The target is an organic solvent tolerance-like N-terminal domain-containing protein from Opitutaceae.

Target sequence: MKFLLRLLPFLCALGLGAAEPASTRTPVSNFKLPTFTNEGHRSMLLQGTEALVGPDRVELTGMNLSIFTGDRRNLVETIILSPVAVADLETDVISGKDTVRFIRDDLEITGSDWRYDHRQKKVSIARQSRVVFQAQMPDLLK

Starting minibinder: QPEPAAFSFDLGRDPVFTPAEREVMRRFLEREGAARIDPNRNTLTFTLDPDQARRLQAALRAAR

Predicted starting complex, target first:
């Protein structure tokens, strides 16, 4: 009687150990995730040289995030680069603890410990923010 | 404990910083002695510590 109760917890532990953790992360090379506006224009392209794809998140290496104008021009407006990132597919938040580089025609911002909220289009950099204006500086006062 | 003094900006804006905000940034950098001109790239570069980032962020909010 008492020995049977001890065997039942042991069998449950074996069953739990066989459960589904092996299917939660799928490795992908050359990961690409495009999005589009309701009008069919390019909105965003999330890329990684390597990715681990789960149901609710993607872990990326060699991240290149292109943000488009969102109109008929279909031009890249901003590029975001980081060696390591996590994209939360439930919240559309992309973040990382390592370095990041934000690039536009006239502006580059770098730093570390960063977050991008795609729904809000808001960026935060917690550490070592560096701003570079691509400038024809004599004319800034005009 | 580190302060949550993040440098924040909106990518939904075009431009990200208006000419008035860039003038605020330029004046701030001159006061701080933090600006560097790279003659090889024709660029203006500056690095902000957390306190400078917080103070610049406040100045940019006041300009909006």
């Amino acid at each position: 009687m008492k020995f049977l109760l001890r065997l039942l917890p042991f069998l449950c532990a074996l069953g739990l150990g066989a459960a589904e953790p092996a299917s939660t992360r799928t490795p992908v090379s050359n990961f690409k995730l495009p999005t589009f506006t309701n009008e069919g224009h390019r909105s965003m392209l999330l890329q990684g040289t390597e990715a681990l794809v789960g149901p609710d998140r993607v872990e990326l290496t060699g991240m290149n995030l292109s943000i488009f104008t969102g109109d008929r021009r279909n031009l890249v407006e901003t590029i975001i680069l980081s060696p390591v990132a996590v994209a939360d597919l439930e919240t559309d938040v992309i973040s990382g603890k390592d370095t990041v580089r934000f690039i536009r025609d006239d502006l580059e911002i770098t730093g570390s410990d960063w977050r991008y909220d795609h729904r809000q289009k808001k960026v935060s950099i917690a550490r070592q923010s560096r701003v570079v204006f691509q400038a024809q500086m004599p004319d800034l006062l005009k | 404990q580190p302060e949550p003094a993040a440098f924040s900006f909106d990518l939904g804006r075009d431009p990200v910083f208006t000419p008035a905000e860039r003038e605020v940034m330029r004046r701030f950098l001159e006061r701080e002695g933090a600006a560097r001109i790279d003659p090889n790239r024709n660029t203006l570069t500056f690095t902000l510590d957390p306190d400078q980032a917080r103070r610049l962020q406040a100045a940019l909010r006041a300009a909006r």

All the structures and binding effects we discuss are computed predictions rather than measurements.

## Trial 1: S8R

We begin with S8R, in the binder's first strand, and get a predicted gain. Serine hydrogen-bonds to target S124, whereas the longer arginine lies against it. Binder D14 also picks up a salt bridge with target R104, so the benefit may be partly indirect. We keep R8.

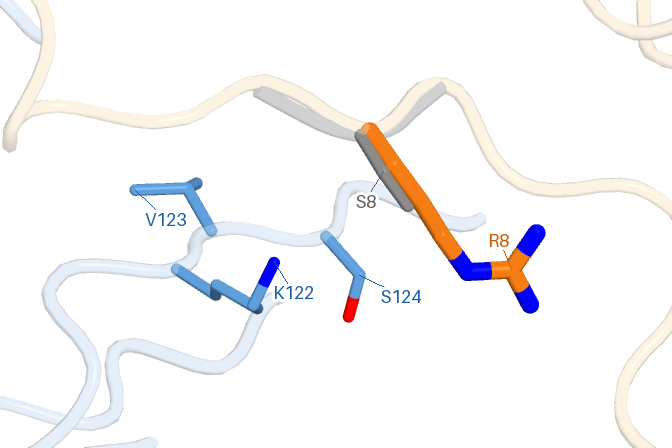
S8R beside target K122, V123 and S124, with the old side chain gray, the new one orange and target residues blue. Here and below, any dashes link polar atoms that lie close in one sampled model; the text counts only contacts that most of the models share.

## Trial 2: A5G/N42G

With A5G/N42G, predicted affinity is higher again, and both swaps stay. Binder G5, in a loop, only grazes target A126. In the third strand, G42 retains the backbone hydrogen bond to target A135 and adds one to Q134. Glycine's flexibility may help the backbone settle, but we cannot credit either swap alone.

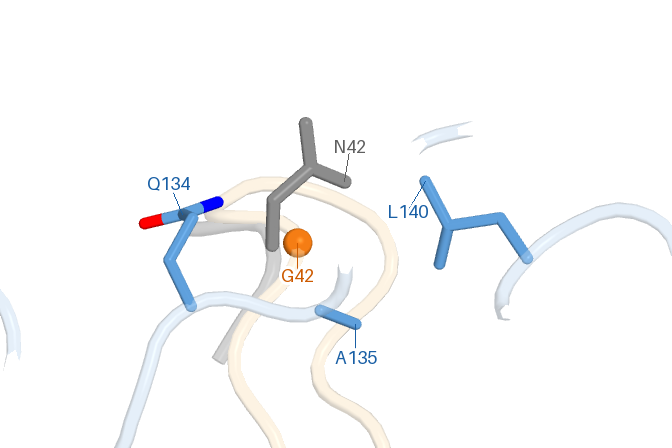
N42G with target Q134, A135 and L140.

## Trial 3: V16A

Next comes V16A, a large predicted loss. This loop valine rests against target R104 and L107, while alanine reaches only R104. The branched side chain seems to provide hydrophobic cover that a single methyl group cannot, so V16 stays.

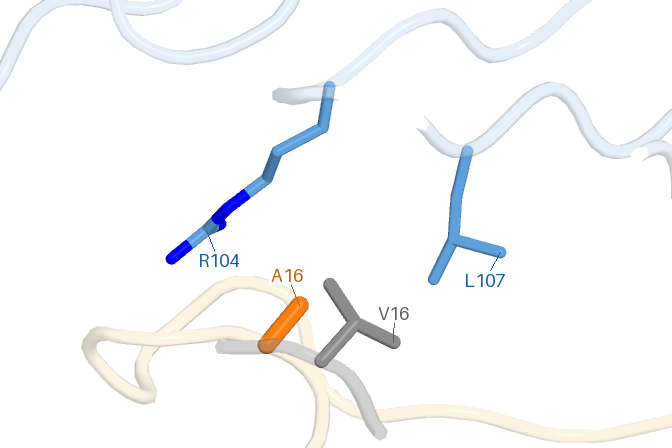
V16A beside target R104 and L107.

## Trial 4: L11F/I37V

For L11F/I37V, predicted affinity is far lower. In the best design so far, loop residue L11 nestles among target T78, F102, Y116 and V123, while second-strand I37 just brushes target L140. The variant cannot be placed reliably, so we have no new contacts to read. Phenylalanine may be too bulky for the leucine's site, though the swaps are not separated.

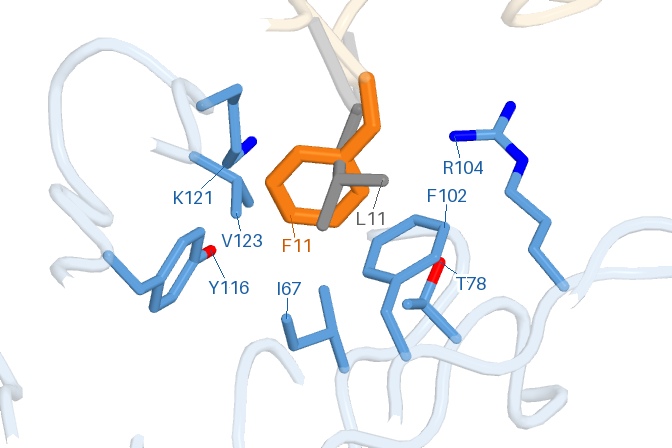
L11F among target T78, F102, Y116 and V123.

## Trial 5: R41N/T45A

R41N/T45A brings a predicted gain, and we carry both forward. At loop position 41, the binder's backbone bonds to target Q134 with either side chain. In the third strand, alanine keeps threonine's contact with target V132 but gives up R130. These contacts do not explain the improvement.

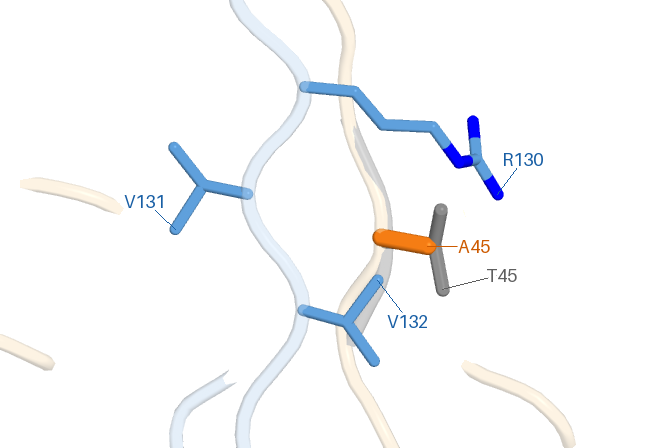
T45A alongside target R130, V131 and V132.

## Trial 6: L11A/R22H

Now take L11A/R22H: predicted affinity falls sharply. Alanine preserves the backbone hydrogen bonds at position 11, but loses target T78, Y116 and V123, leaving its side chain against F102 alone. In the binder's first helix, histidine still meets target F133 but lacks arginine's salt bridge to D106 and hydrogen bond to Q134. Either the emptier hydrophobic site or the missing charge pair could be responsible.

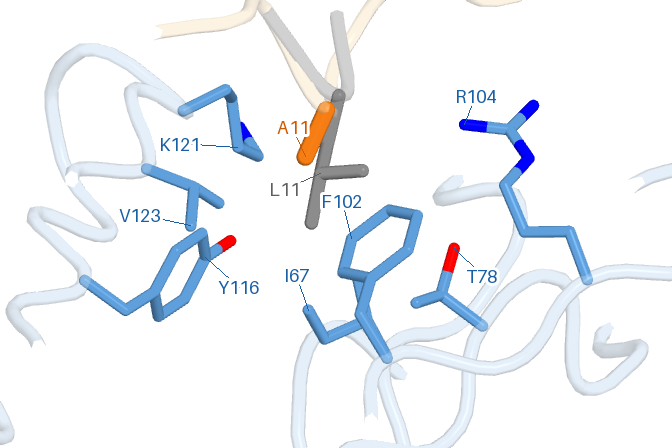
L11A surrounded by target T78, F102, Y116 and V123.

## Trial 7: R8S/A45T

R8S/A45T restores two starting residues and gives a predicted loss. Serine now makes only glancing contact with target V123 and S124, and nearby binder D10 loses its salt bridge to target K122. Threonine regains target R130, but that extra contact apparently does not compensate. We stay with R8 and A45.

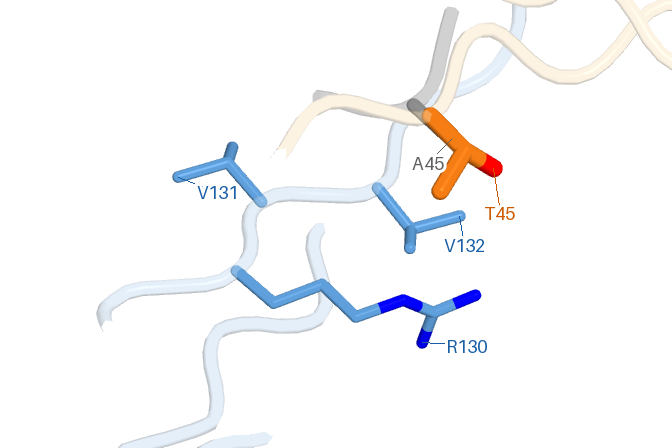
A45T next to target R130, V131 and V132.

## Trial 8: L11F/A45I

The pair L11F/A45I produces a large predicted loss. It enlarges both the leucine in the target's hydrophobic site and the alanine beside target V132, and no dependable binding arrangement emerges. Both variants containing L11F behave this way, which suggests the rigid ring fits poorly, although each carries a second swap.

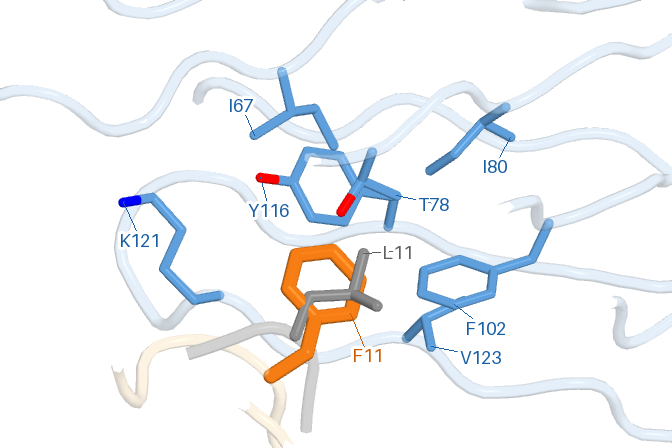
L11F with target I67, T78, I80, F102, Y116 and V123.

## Trial 9: L29A

Predicted affinity is higher with L29A, in the first helix. Neither side chain makes steady contact with the target, so the effect is probably indirect. One turn away, binder M25 now reaches target V131, while a few contacts disappear, including binder F46 against target F133. Perhaps the smaller residue lets the helix sit differently. This becomes the best design so far.

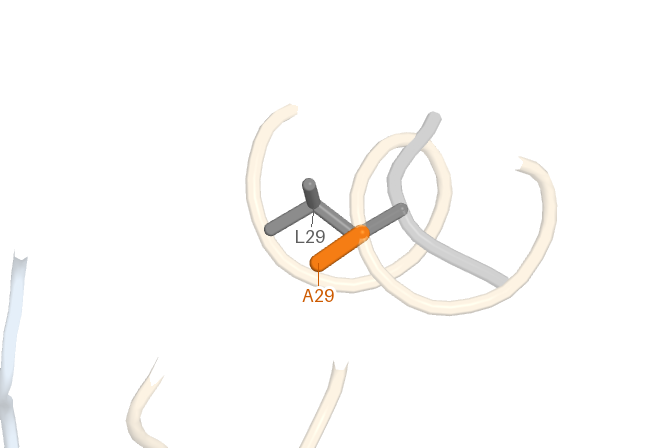
L29A, with no target residue close enough to be drawn.

## Trial 10: F9Y/F46N

F9Y/F46N leaves predicted affinity far lower. In the first strand, F9 sits among hydrophobic target residues F102, I109, V123 and I125. Tyrosine instead hydrogen-bonds to target D106 and lies against L107, I109 and F133. In the third strand, N46 loses the ring's contact with target V131, and its backbone pairs with F133 instead. The binder shifts, plausibly because two nonpolar anchors have become more polar.

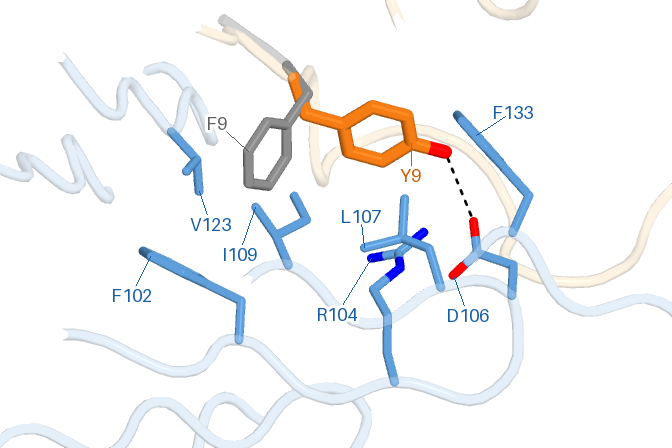
F9Y among target F102, D106, L107, I109, V123 and F133.

## Trial 11: F7K/D14K

Two lysines, F7K/D14K, give a large predicted loss. First-strand F7 normally covers target I109, S129 and V131, while loop residue D14 lies near the similarly charged target E77. Reversing that charge could ease repulsion, but the other lysine puts a charge on a mostly nonpolar patch. That is a likely cost, though the variant's placement is too uncertain to confirm it.

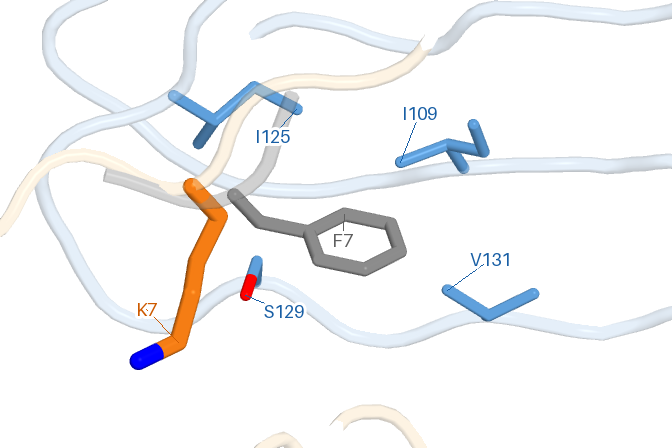
F7K near target I109, I125, S129 and V131.

## Trial 12: A45Y/T47E

With A45Y/T47E, both in the third strand, predicted affinity is much lower. Tyrosine leans on target V132 and glutamate forms a salt bridge with target R130, where the old residues made little contact. Meanwhile, binder M25 loses target V131, and binder N41 loses its bond to target Q134. These changes hardly explain so large a drop, but they show that a new salt bridge guarantees nothing.

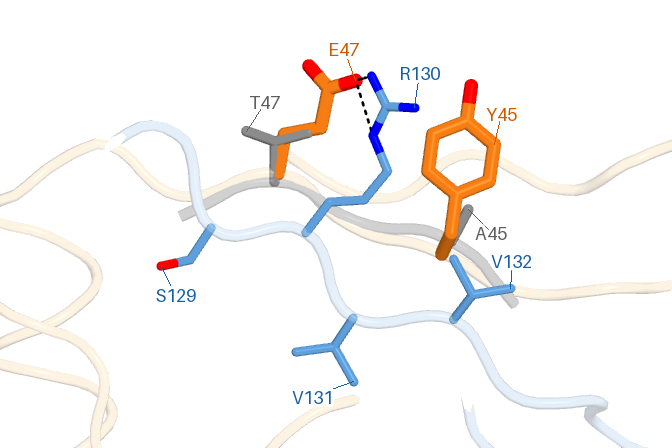
A45Y/T47E along target S129, R130, V131 and V132.

## Trial 13: G42N/A45T

G42N/A45T leaves predicted affinity essentially unchanged. N42 makes the same backbone bonds to target Q134 and A135 as glycine, so those bonds do not require glycine. T45 adds contact with target R130 and V132, while binder L11 loses target F102. Since A45T is tolerated here, R8S becomes the likelier cause of the loss in trial 7. We retain G42 and A45.

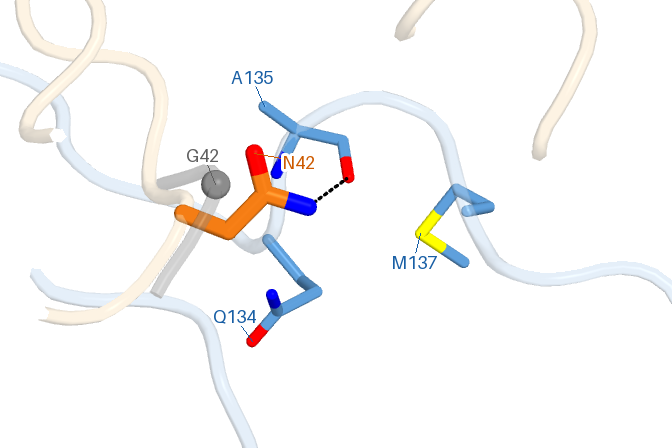
G42N beside target Q134, A135 and M137.

## Trial 14: E3D

The swap E3D makes no real difference to predicted affinity. In this loop near the binder's N-terminus, either acidic residue merely skims target A126, so shortening the side chain probably has little to disturb. E3 remains.

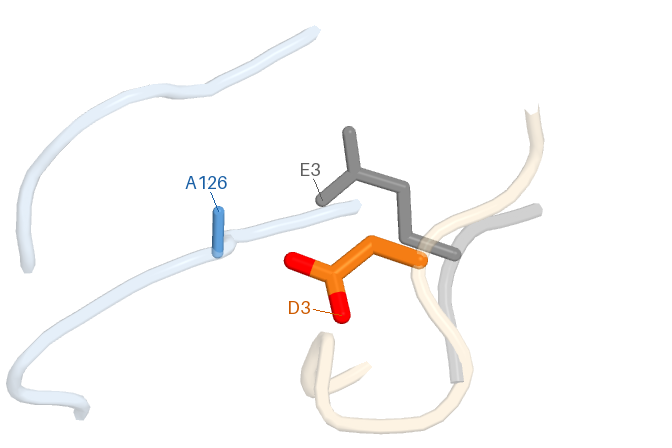
E3D near target A126.

## Trial 15: T47V/L48F

From T47V/L48F we get a large predicted loss. Valine rests on target R130 and V132, but look at position 48, just beyond the third strand. Leucine pairs its backbone with target S129, whereas phenylalanine pairs with V131. That two-residue slip suggests a less favorable alignment of the strands, and we keep neither swap.

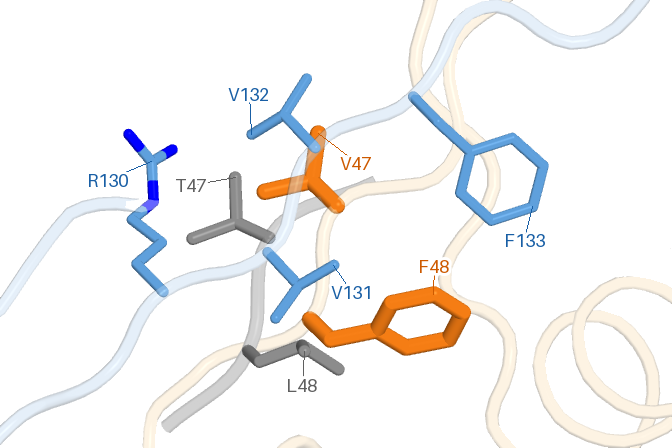
T47V/L48F with target R130, V131, V132 and F133, the old binder laid onto the new pose.

## Trial 16: V16A/T47I

Predicted affinity drops steeply with V16A/T47I. Beforehand, binder V16 contacts target R104 and L107, and T47 only brushes target S129 and R130. Afterward, the binder has no well-defined position. V16A alone was already costly, so we learn little about isoleucine at 47.

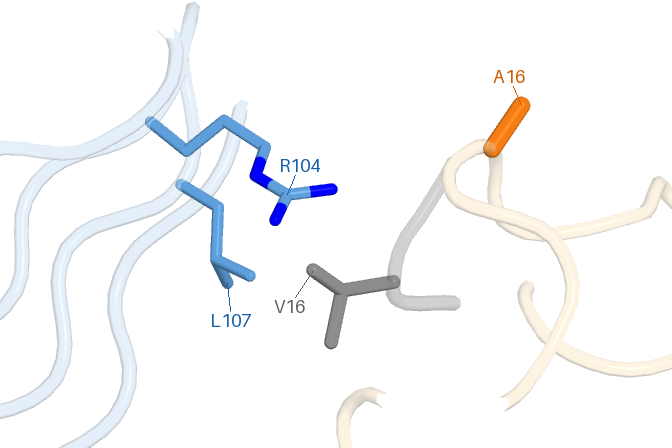
V16A by target R104 and L107, the variant laid onto the earlier design's pose.

## Trial 17: V16Q

V16Q on its own is also a large predicted loss, with no trustworthy model of the complex. Glutamine is longer and more polar than valine. Taken with alanine, it suggests that the surface formed by target L107 and R104 needs a side chain that is both nonpolar and big enough to cover it.

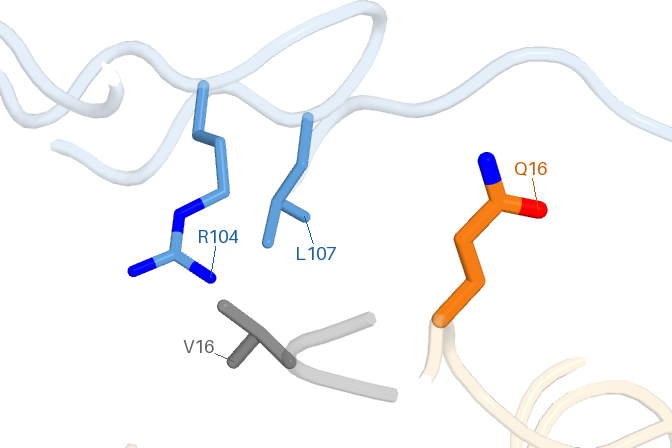
V16Q by target R104 and L107, the variant laid onto the earlier design's pose.

## Trial 18: F46L/L48F

Exchanging two residues, F46L/L48F, lowers predicted affinity. Their backbone bonds to target V131 and S129 survive, L46 still contacts target V131, and F48 touches both. The preserved alignment may be why the loss is milder than in trial 15, but the contacts do not explain the loss itself.

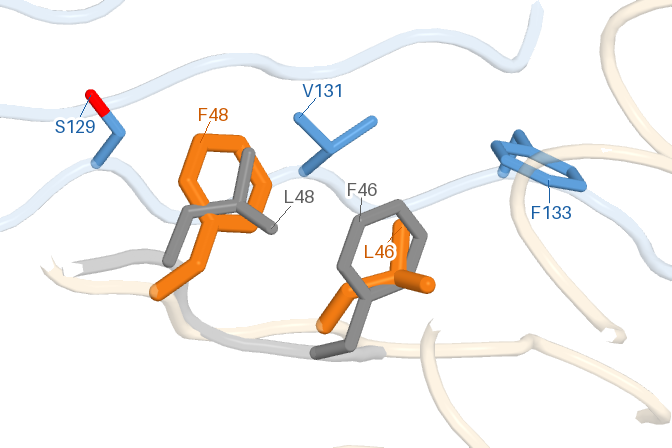
F46L/L48F with target S129, V131 and F133.

## What this target wants

The best design overall comes from trial 9. It carries A5G/S8R/L29A/R41N/N42G/T45A, with a confidently modelled interface and far higher predicted affinity than the start.

Final sequence: QPEPGAFRFDLGRDPVFTPAEREVMRRFAEREGAARIDPNNGTLAFTLDPDQARRLQAALRAAR

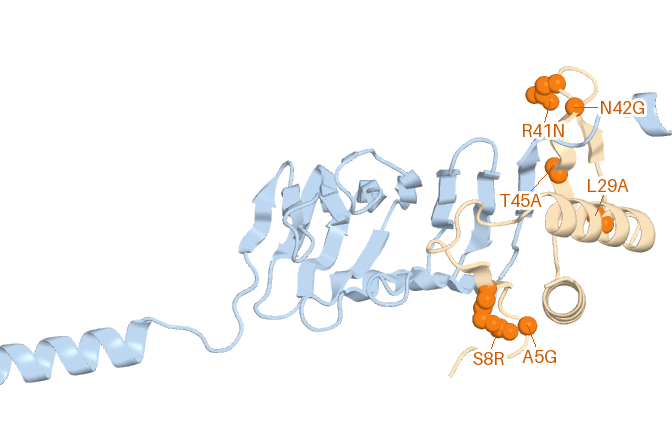
The whole final complex, with the target pale blue, the binder pale orange and side chains that differ from the start as orange spheres.

The predictions favor a binder that pairs backbones along two stretches of the target, K121 to I125 and S129 to A135, and covers the adjoining hydrophobic surface. On the binder, that means phenylalanines at 7, 9 and 46, leucines at 11 and 48, and valine at 16. The evidence is cleanest for V16, since the others changed only in pairs. Binder M25 and L44 add cover over target F133, while binder R22 and D10 supply opposite charges to target D106 and K122, respectively.

Around that core, the predictions favor arginine at 8 and alanine at 29. Glycines at 5 and 42, asparagine at 41 and alanine at 45 come with predicted gains too, though their individual value is unresolved. What to avoid, by these predictions, is shrinking or enlarging L11, making V16 smaller or polar, putting polar groups on the aromatic anchors, and adding bulk at 45 or 48 for the sake of extra contact.